Mutating a helical minibinder against a bacterial Tyr recombinase domain

The target, from a bacterial Tyr recombinase domain-containing protein: MKERKHLSEQEVHSLISSLPDSINHIRNQCLIAVCFSHGLRASELTGLMLSDVNMDEKTIHITRLKNGLSTNQPLQSLEYQLLIQWLEQRNTSVHYAEPWLFLSRKGGRLSRQQIFRIIRDSGLSADLNIAAHPHMLRHACGYALADRGTDTRLIQDYLGHRNIQHTVLYTASNVARFRSIKL

The starting binder, 69 residues long: QPETPAQERERRRLFRRMYRGQREYHIADRRLRRGGGDDPELRREYERAKRERAEAVAPFREFLAALEQ

In silico complex, binder last:
Amino acid sequence: MKERKHLSEQEVHSLISSLPDSINHIRNQCLIAVCFSHGLRASELTGLMLSDVNMDEKTIHITRLKNGLSTNQPLQSLEYQLLIQWLEQRNTSVHYAEPWLFLSRKGGRLSRQQIFRIIRDSGLSADLNIAAHPHMLRHACGYALADRGTDTRLIQDYLGHRNIQHTVLYTASNVARFRSIKL
Amino acid sequence: QPETPAQERERRRLFRRMYRGQREYHIADRRLRRGGGDDPELRREYERAKRERAEAVAPFREFLAALEQ
């Protein structure tokens, strides 16, 4: 049996919609949406600051680790709506002054372990047949962009890849990109 | 009780004000720290942003408290 490497876009929406109602519900929905929309690694997600998000311009600054290409990217529709809800809830917390976009219950920066747990638990709640983890969301972003016919170099820049091989994997399986070729 | 349309508009207005104040404060704080923490002009910008954040936060939190009553 072949092990799955990523989630479909529909499965990502299932993760977001299937989260149990809890005090962290909005935060976790927003976190998953942001992670998918920008193809973030767990460490990049935990490092997002409030000042990285510009709700007026509807943009987010993505700092990539290990000399990756950092970019300003547009906020997507679903994540923008979830950010409104999360930022409002965040502003009611006694920890509102902290610089991190996503806060733990104690007001600190979320850990990578917490991110992994959040995503895994959301996959269980959505009744997926695999254990969800952050890299599956990043891969899902790359495949979704490829499915839309996005230029390979643009995908590479958007995801901050240093090595084009990862981007080629997303595009190589997409037969749709070749359908316009006529000999 | 559900919010009226007027209360919802005021919530969004106060939220945006508080959000902007917080964002500008963290930008000013970062600039000051990158400058070593003792640049007088960056210090003045930081102190201004700190005051403006506090002024933006208070109305939003008061609004929320009034809704709880």

The site combined a hydrophobic patch (target L50, M55, I84 and L87), the acidic D56 and E88, and a stretch from N91 to P99 that ran from a helix into a loop. The binder's first helix laid F15, M18, Y19, Q22 and H26 along this surface, while its second helix met target N91, T92 and Y96. All structures and effects on binding here are a computer model's estimates, and none was measured.

The first variant, R53→M/A54→L in the second helix, raised predicted affinity sharply. Binder R53 had only grazed target A97, and A54 had no regular contact. Both new side chains brushed target Y96, with M53 also near A97, and binder H26 and R61 gained hydrogen bonds to that loop's backbone. Nonpolar neighbours may have suited the tyrosine ring, though these light contacts hardly explained so large a gain, and neither mutation was tested alone. This became the parent sequence, meaning the best design so far and the basis for further mutations.

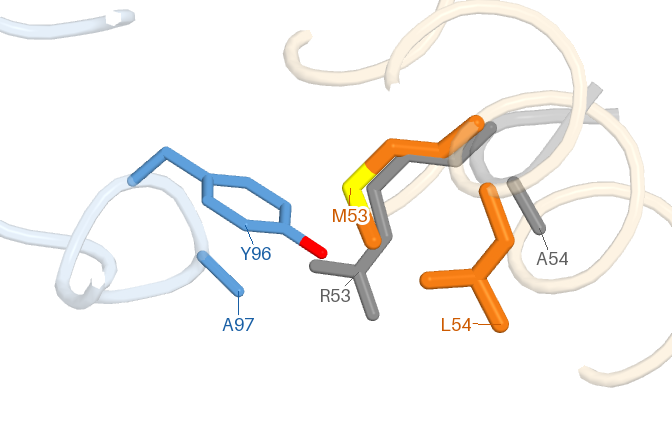
R53→M/A54→L beside target Y96 and A97, with old side chains gray, new ones orange and target residues blue. Throughout, dashed lines are the polar contacts of just the one model drawn; some don't hold up in repeat predictions, and the text doesn't count them.

R16→L, in the first helix, gave a better predicted binder. Binder R16 had started out paired with target D56 and Y80, but by now it had no lasting contact, and neither did the leucine. Elsewhere, binder R12 settled against target I84, and M53 and R61 against target Y96. Any benefit was presumably indirect. L16 joined the parent sequence.

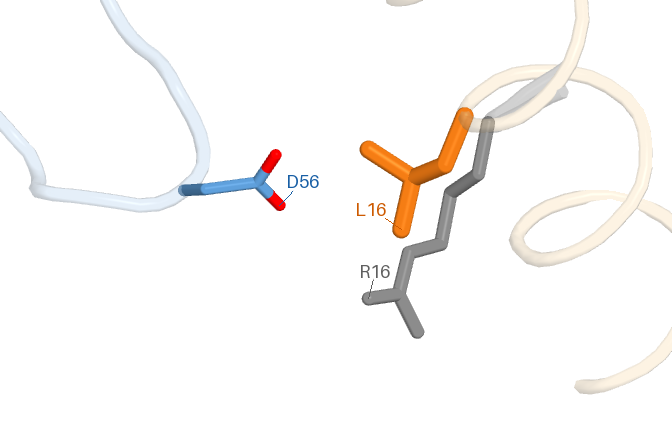
R16→L near target D56.

With M18→R/Q22→F/L54→V/L64→V, predicted affinity fell steeply. Binder M18 had rested on target N91 and Y96, while Q22 had touched target L50 and hydrogen-bonded to N91 and the Y96 backbone. The two leucines had been peripheral. The variant could not be placed reliably on the target, so there were no new contacts to read. Adding charge and bulk mid-interface was a plausible cause, but no single mutation could be blamed.

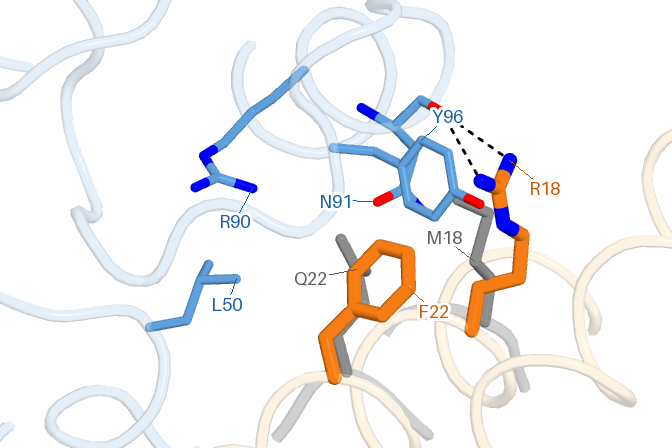
Q22→F and M18→R with target L50, R90, N91 and Y96.

M18→S on its own made a poorer predicted binder. Serine hydrogen-bonded to target N91 but gave up methionine's packing against N91 and Y96. Binder Y19 also left target L50, and Q22 lost its bond to the Y96 backbone. With these neighbours, the new polar contact apparently did not make up for the losses.

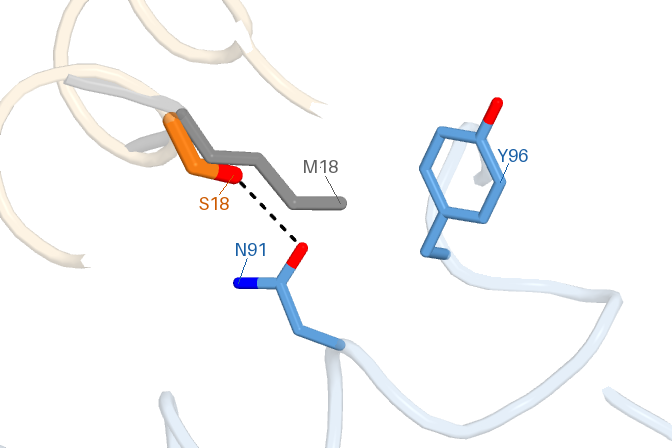
M18→S next to target N91 and Y96.

Q22→W cut predicted affinity heavily. The tryptophan spread over target L50, L87, R90, N91 and Y96 and kept the Y96 backbone bond, but lost glutamine's bond to N91. Around it, binder M18 came off target Y96, Y19 came off L50, and R61 lost its bond to the T92 backbone. The large ring probably crowded its neighbours, a reminder that touching more of the target need not mean fitting it better.

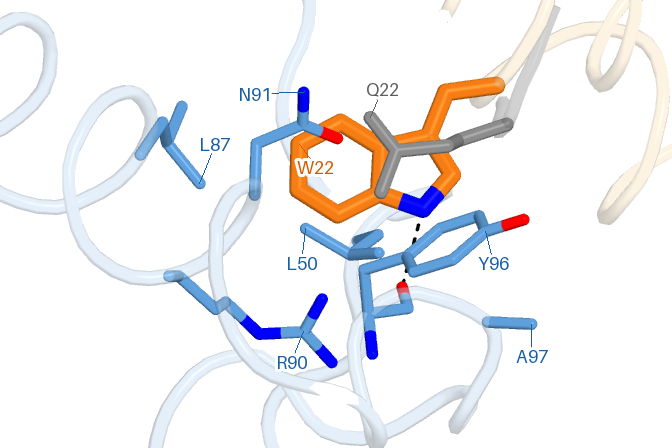
Q22→W among target L50, L87, R90, N91, Y96 and A97.

Q1→K left predicted affinity about where it was. Neither residue at the binder's N-terminus engaged the target, so the added charge had no obvious partner. The parent sequence kept Q1.

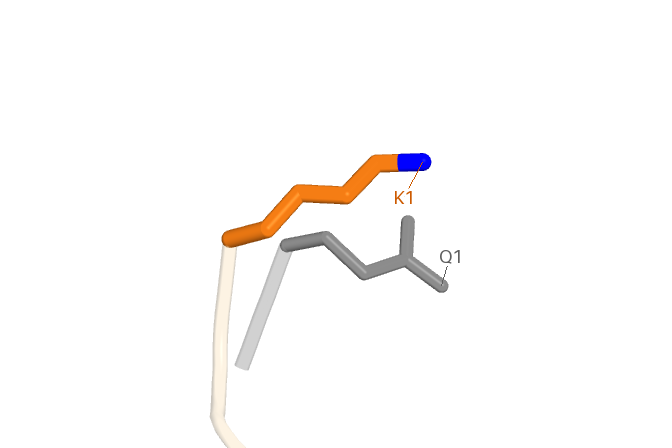
Q1→K, with no target residue close enough to draw.

Predicted affinity fell with F60→L. From the second helix, the phenylalanine had lain against target E88 and N91, whereas leucine only skimmed N91. Even polar side chains offer carbon surface for a ring to cover, and leucine seemed too small to do that job.

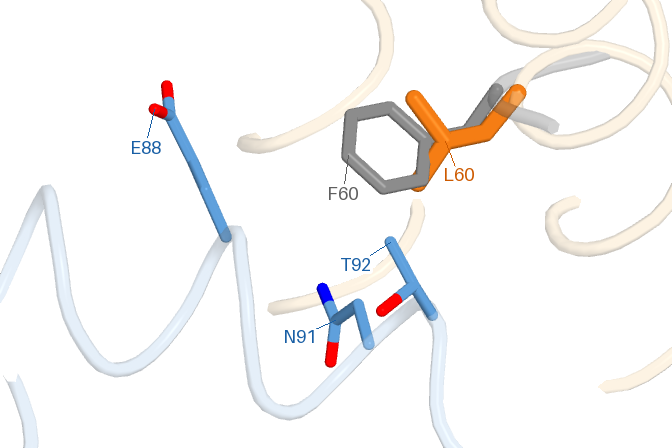
F60→L facing target E88, N91 and T92.

F15→V/Y19→T/H26→V/F60→D was a far poorer predicted binder. V15 still reached target L87 and E88. T19 kept only L87, losing tyrosine's contacts with target L50 and M55 and its bonds to the V53 and M55 backbone. V26 touched target L50, S51 and P99 but could not replace histidine's bonds to the A97 and E98 backbone, and D60 dropped out of the interface. With so much removed together, the cost could not be divided among the mutations.

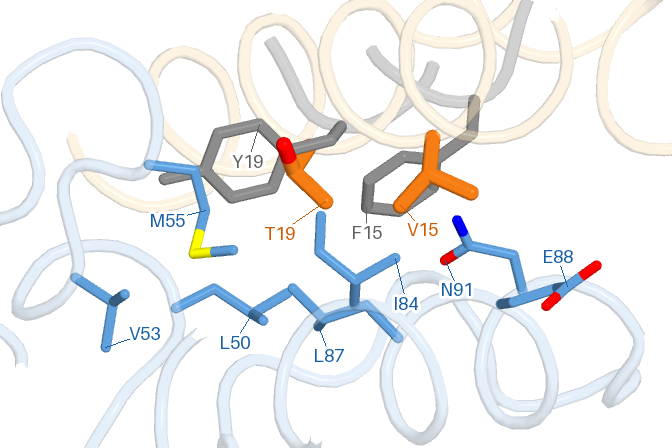
Y19→T and F15→V with target L50, V53, M55, I84, L87, E88 and N91.

R12→N/Y19→F/R30→E/M53→A also lowered predicted affinity drastically. In the parent sequence, R12 had leaned on target I84, Y19 had bonded to the V53 and M55 backbone, R30 to S51, and M53 had covered Y96. The mutations removed the tyrosine hydroxyl, reversed a charge and shortened two side chains. No trustworthy binding arrangement emerged, leaving the cause open.

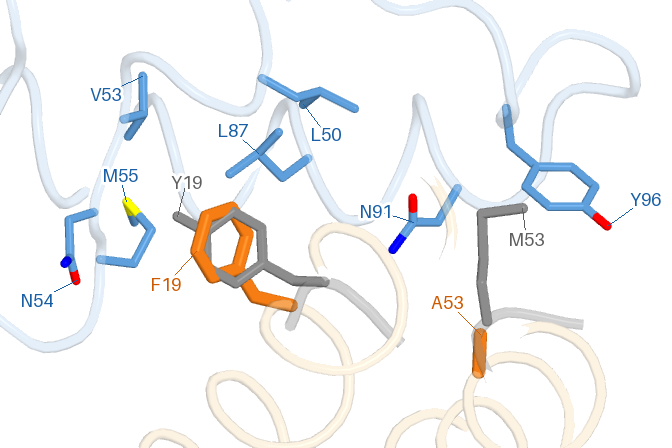
Y19→F and M53→A with target L50, V53, N54, M55, L87, N91 and Y96.

For I27→H, predicted affinity was essentially unchanged. Histidine sat more firmly on target S51 than isoleucine had, but binder R23 lost its bond to the S51 backbone and H26 its packing on target E98. These shifts may have cancelled out, and the mutation was not kept.

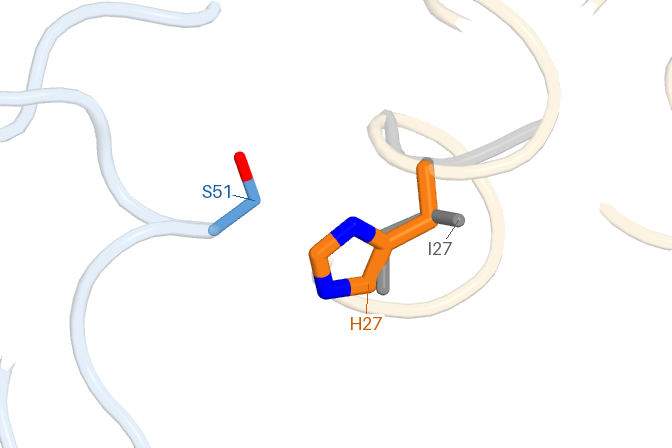
I27→H beside target S51.

F60→D alone produced a large fall in predicted affinity. The ring's contacts with target E88 and N91 vanished, and binder R61 lost its bond to the S93 backbone. A new salt bridge from binder R30 to target D52 did not compensate. Aspartate likely did more harm than leucine because it offered almost no nonpolar surface and brought a negative charge toward the acidic E88.

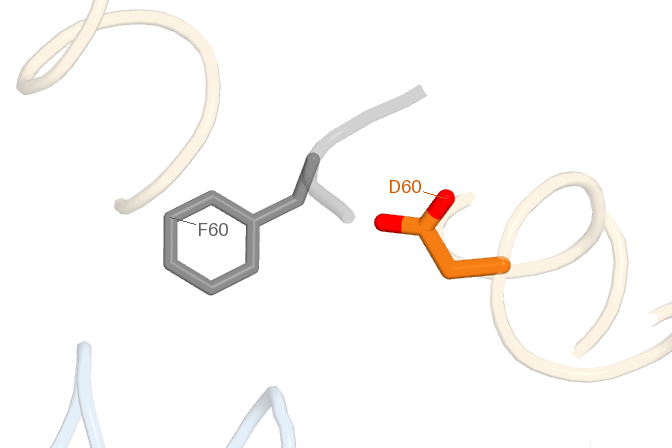
F60→D, with the old binder laid onto the new pose and no target residue close enough to draw.

F15→Y made a much poorer predicted binder. The phenylalanine had nestled against target L87 and E88, and with tyrosine the complex could no longer be modelled with confidence. The only addition was a hydroxyl, which suggested that this largely hydrophobic spot lacked either room or a hydrogen-bonding partner for it.

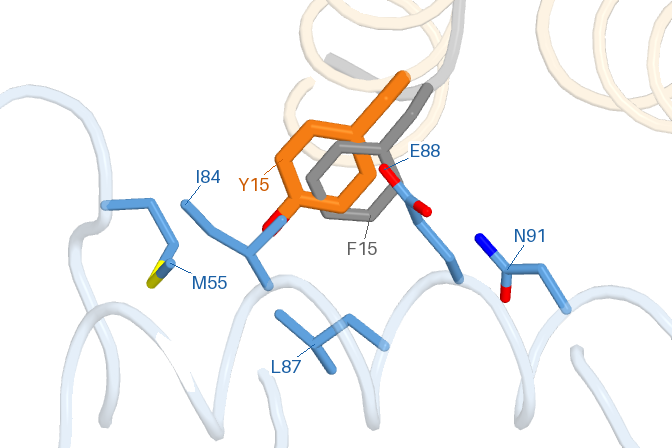
F15→Y among target M55, I84, L87, E88 and N91.

R12→F/Y19→Q came out level with the parent sequence in predicted affinity. F12 lay on target I84 as the arginine had. Q19 preserved the bonds to the target's V53 and M55 backbone and still touched M55, though not L50 or L87, while binder F15 and L16 gained contact with M55. So position 19 did not strictly need a ring, at least alongside F12. Neither mutation was adopted from this variant.

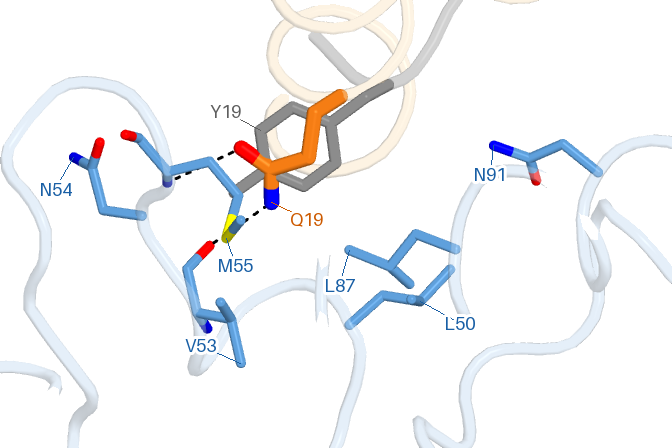
Y19→Q with target L50, V53, N54, M55, L87 and N91.

Predicted affinity dropped a long way with R12→E/R20→K/R30→M/L64→M. E12 left target I84, K20 failed to keep arginine's salt bridge to target D56, and M30 merely brushed S51 in place of hydrogen-bonding to it. M64 did gain a firmer contact with target T92. Losing positive charge near an acidic site may have contributed, although the mutations were not separated.

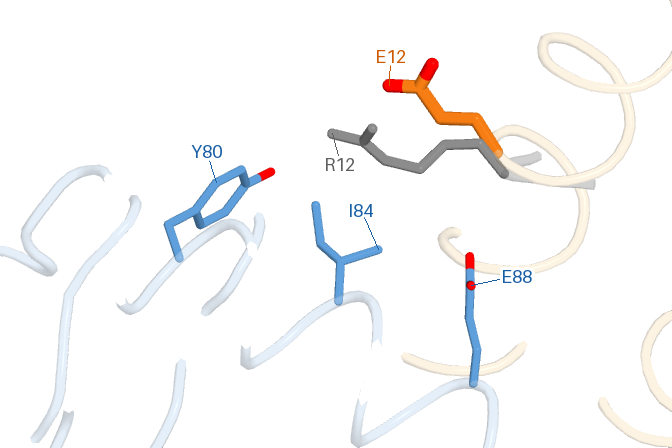
R12→E near target Y80, I84 and E88.

H26→V/R61→S was a poorer predicted binder. V26 again found target L50, S51 and P99 at the expense of the bonds to the A97 and E98 backbone. S61 made no stable contact, whereas arginine had bonded to the backbone of target N91, T92 and S93 and lain along T92 and Y96. Both mutations stripped hydrogen bonds from the same stretch of target, and either or both could have mattered.

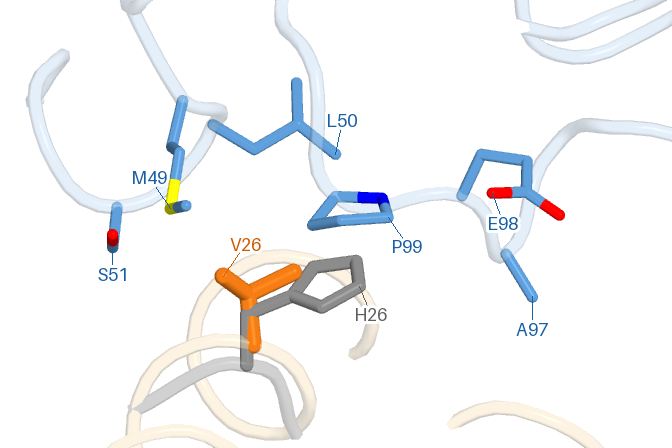
H26→V with target M49, L50, S51, A97, E98 and P99.

With M18→S/Y19→Q/L32→F/P59→A, predicted affinity rose. S18 again traded methionine's packing for a hydrogen bond to target N91. Q19 touched target M55 and L87, this time without backbone bonds, while binder F15 and L16 closed on M55 and R20 on D56. Positions 32 and 59 stayed out of contact before and after. The gain was notable because S18 had hurt alone and Q19 had been part of a neutral pair. Two smaller neighbours might have let the helix seat differently, or replacing proline might have steadied the second helix, but nothing isolated either effect. All four mutations were kept.

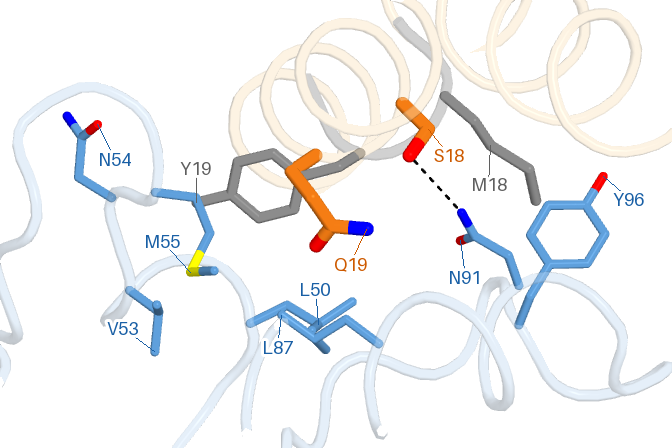
Y19→Q and M18→S with target L50, V53, N54, M55, L87, N91 and Y96.

That variant was the best overall, with a confidently modelled interface and far higher predicted affinity than the start. It carried R16→L/M18→S/Y19→Q/L32→F/R53→M/A54→L/P59→A.

Its sequence: QPETPAQERERRRLFLRSQRGQREYHIADRRFRRGGGDDPELRREYERAKREMLEAVAAFREFLAALEQ

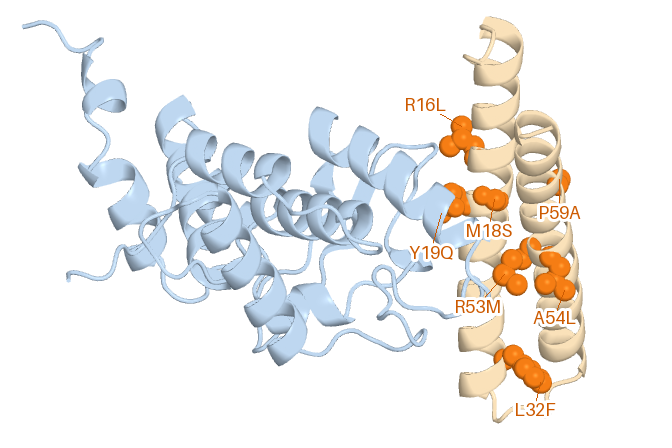
The final complex, with the target pale blue, the binder pale orange and side chains that differ from the start as orange spheres.

For this target, the predictions most clearly favored phenylalanine at binder position 15, on the patch around target M55, I84 and L87, phenylalanine at 60, over target E88 and N91, and glutamine at 22, beside target L50 and Y96. With evidence only from combined mutations, they also favored nonpolar residues at 53 and 54 against target Y96, H26 and R61 to hydrogen-bond the backbone between target N91 and E98, and R20 and R30 facing target D56 and S51. Leucine was preferred to arginine at 16. Positions 18 and 19 depended on context, with serine and glutamine doing best when introduced together with F32 and A59. The changes to avoid, by these predictions, were a hydroxyl on the ring at 15, a bulky aromatic at 22, a smaller or acidic residue at 60, and serine at 18 by itself.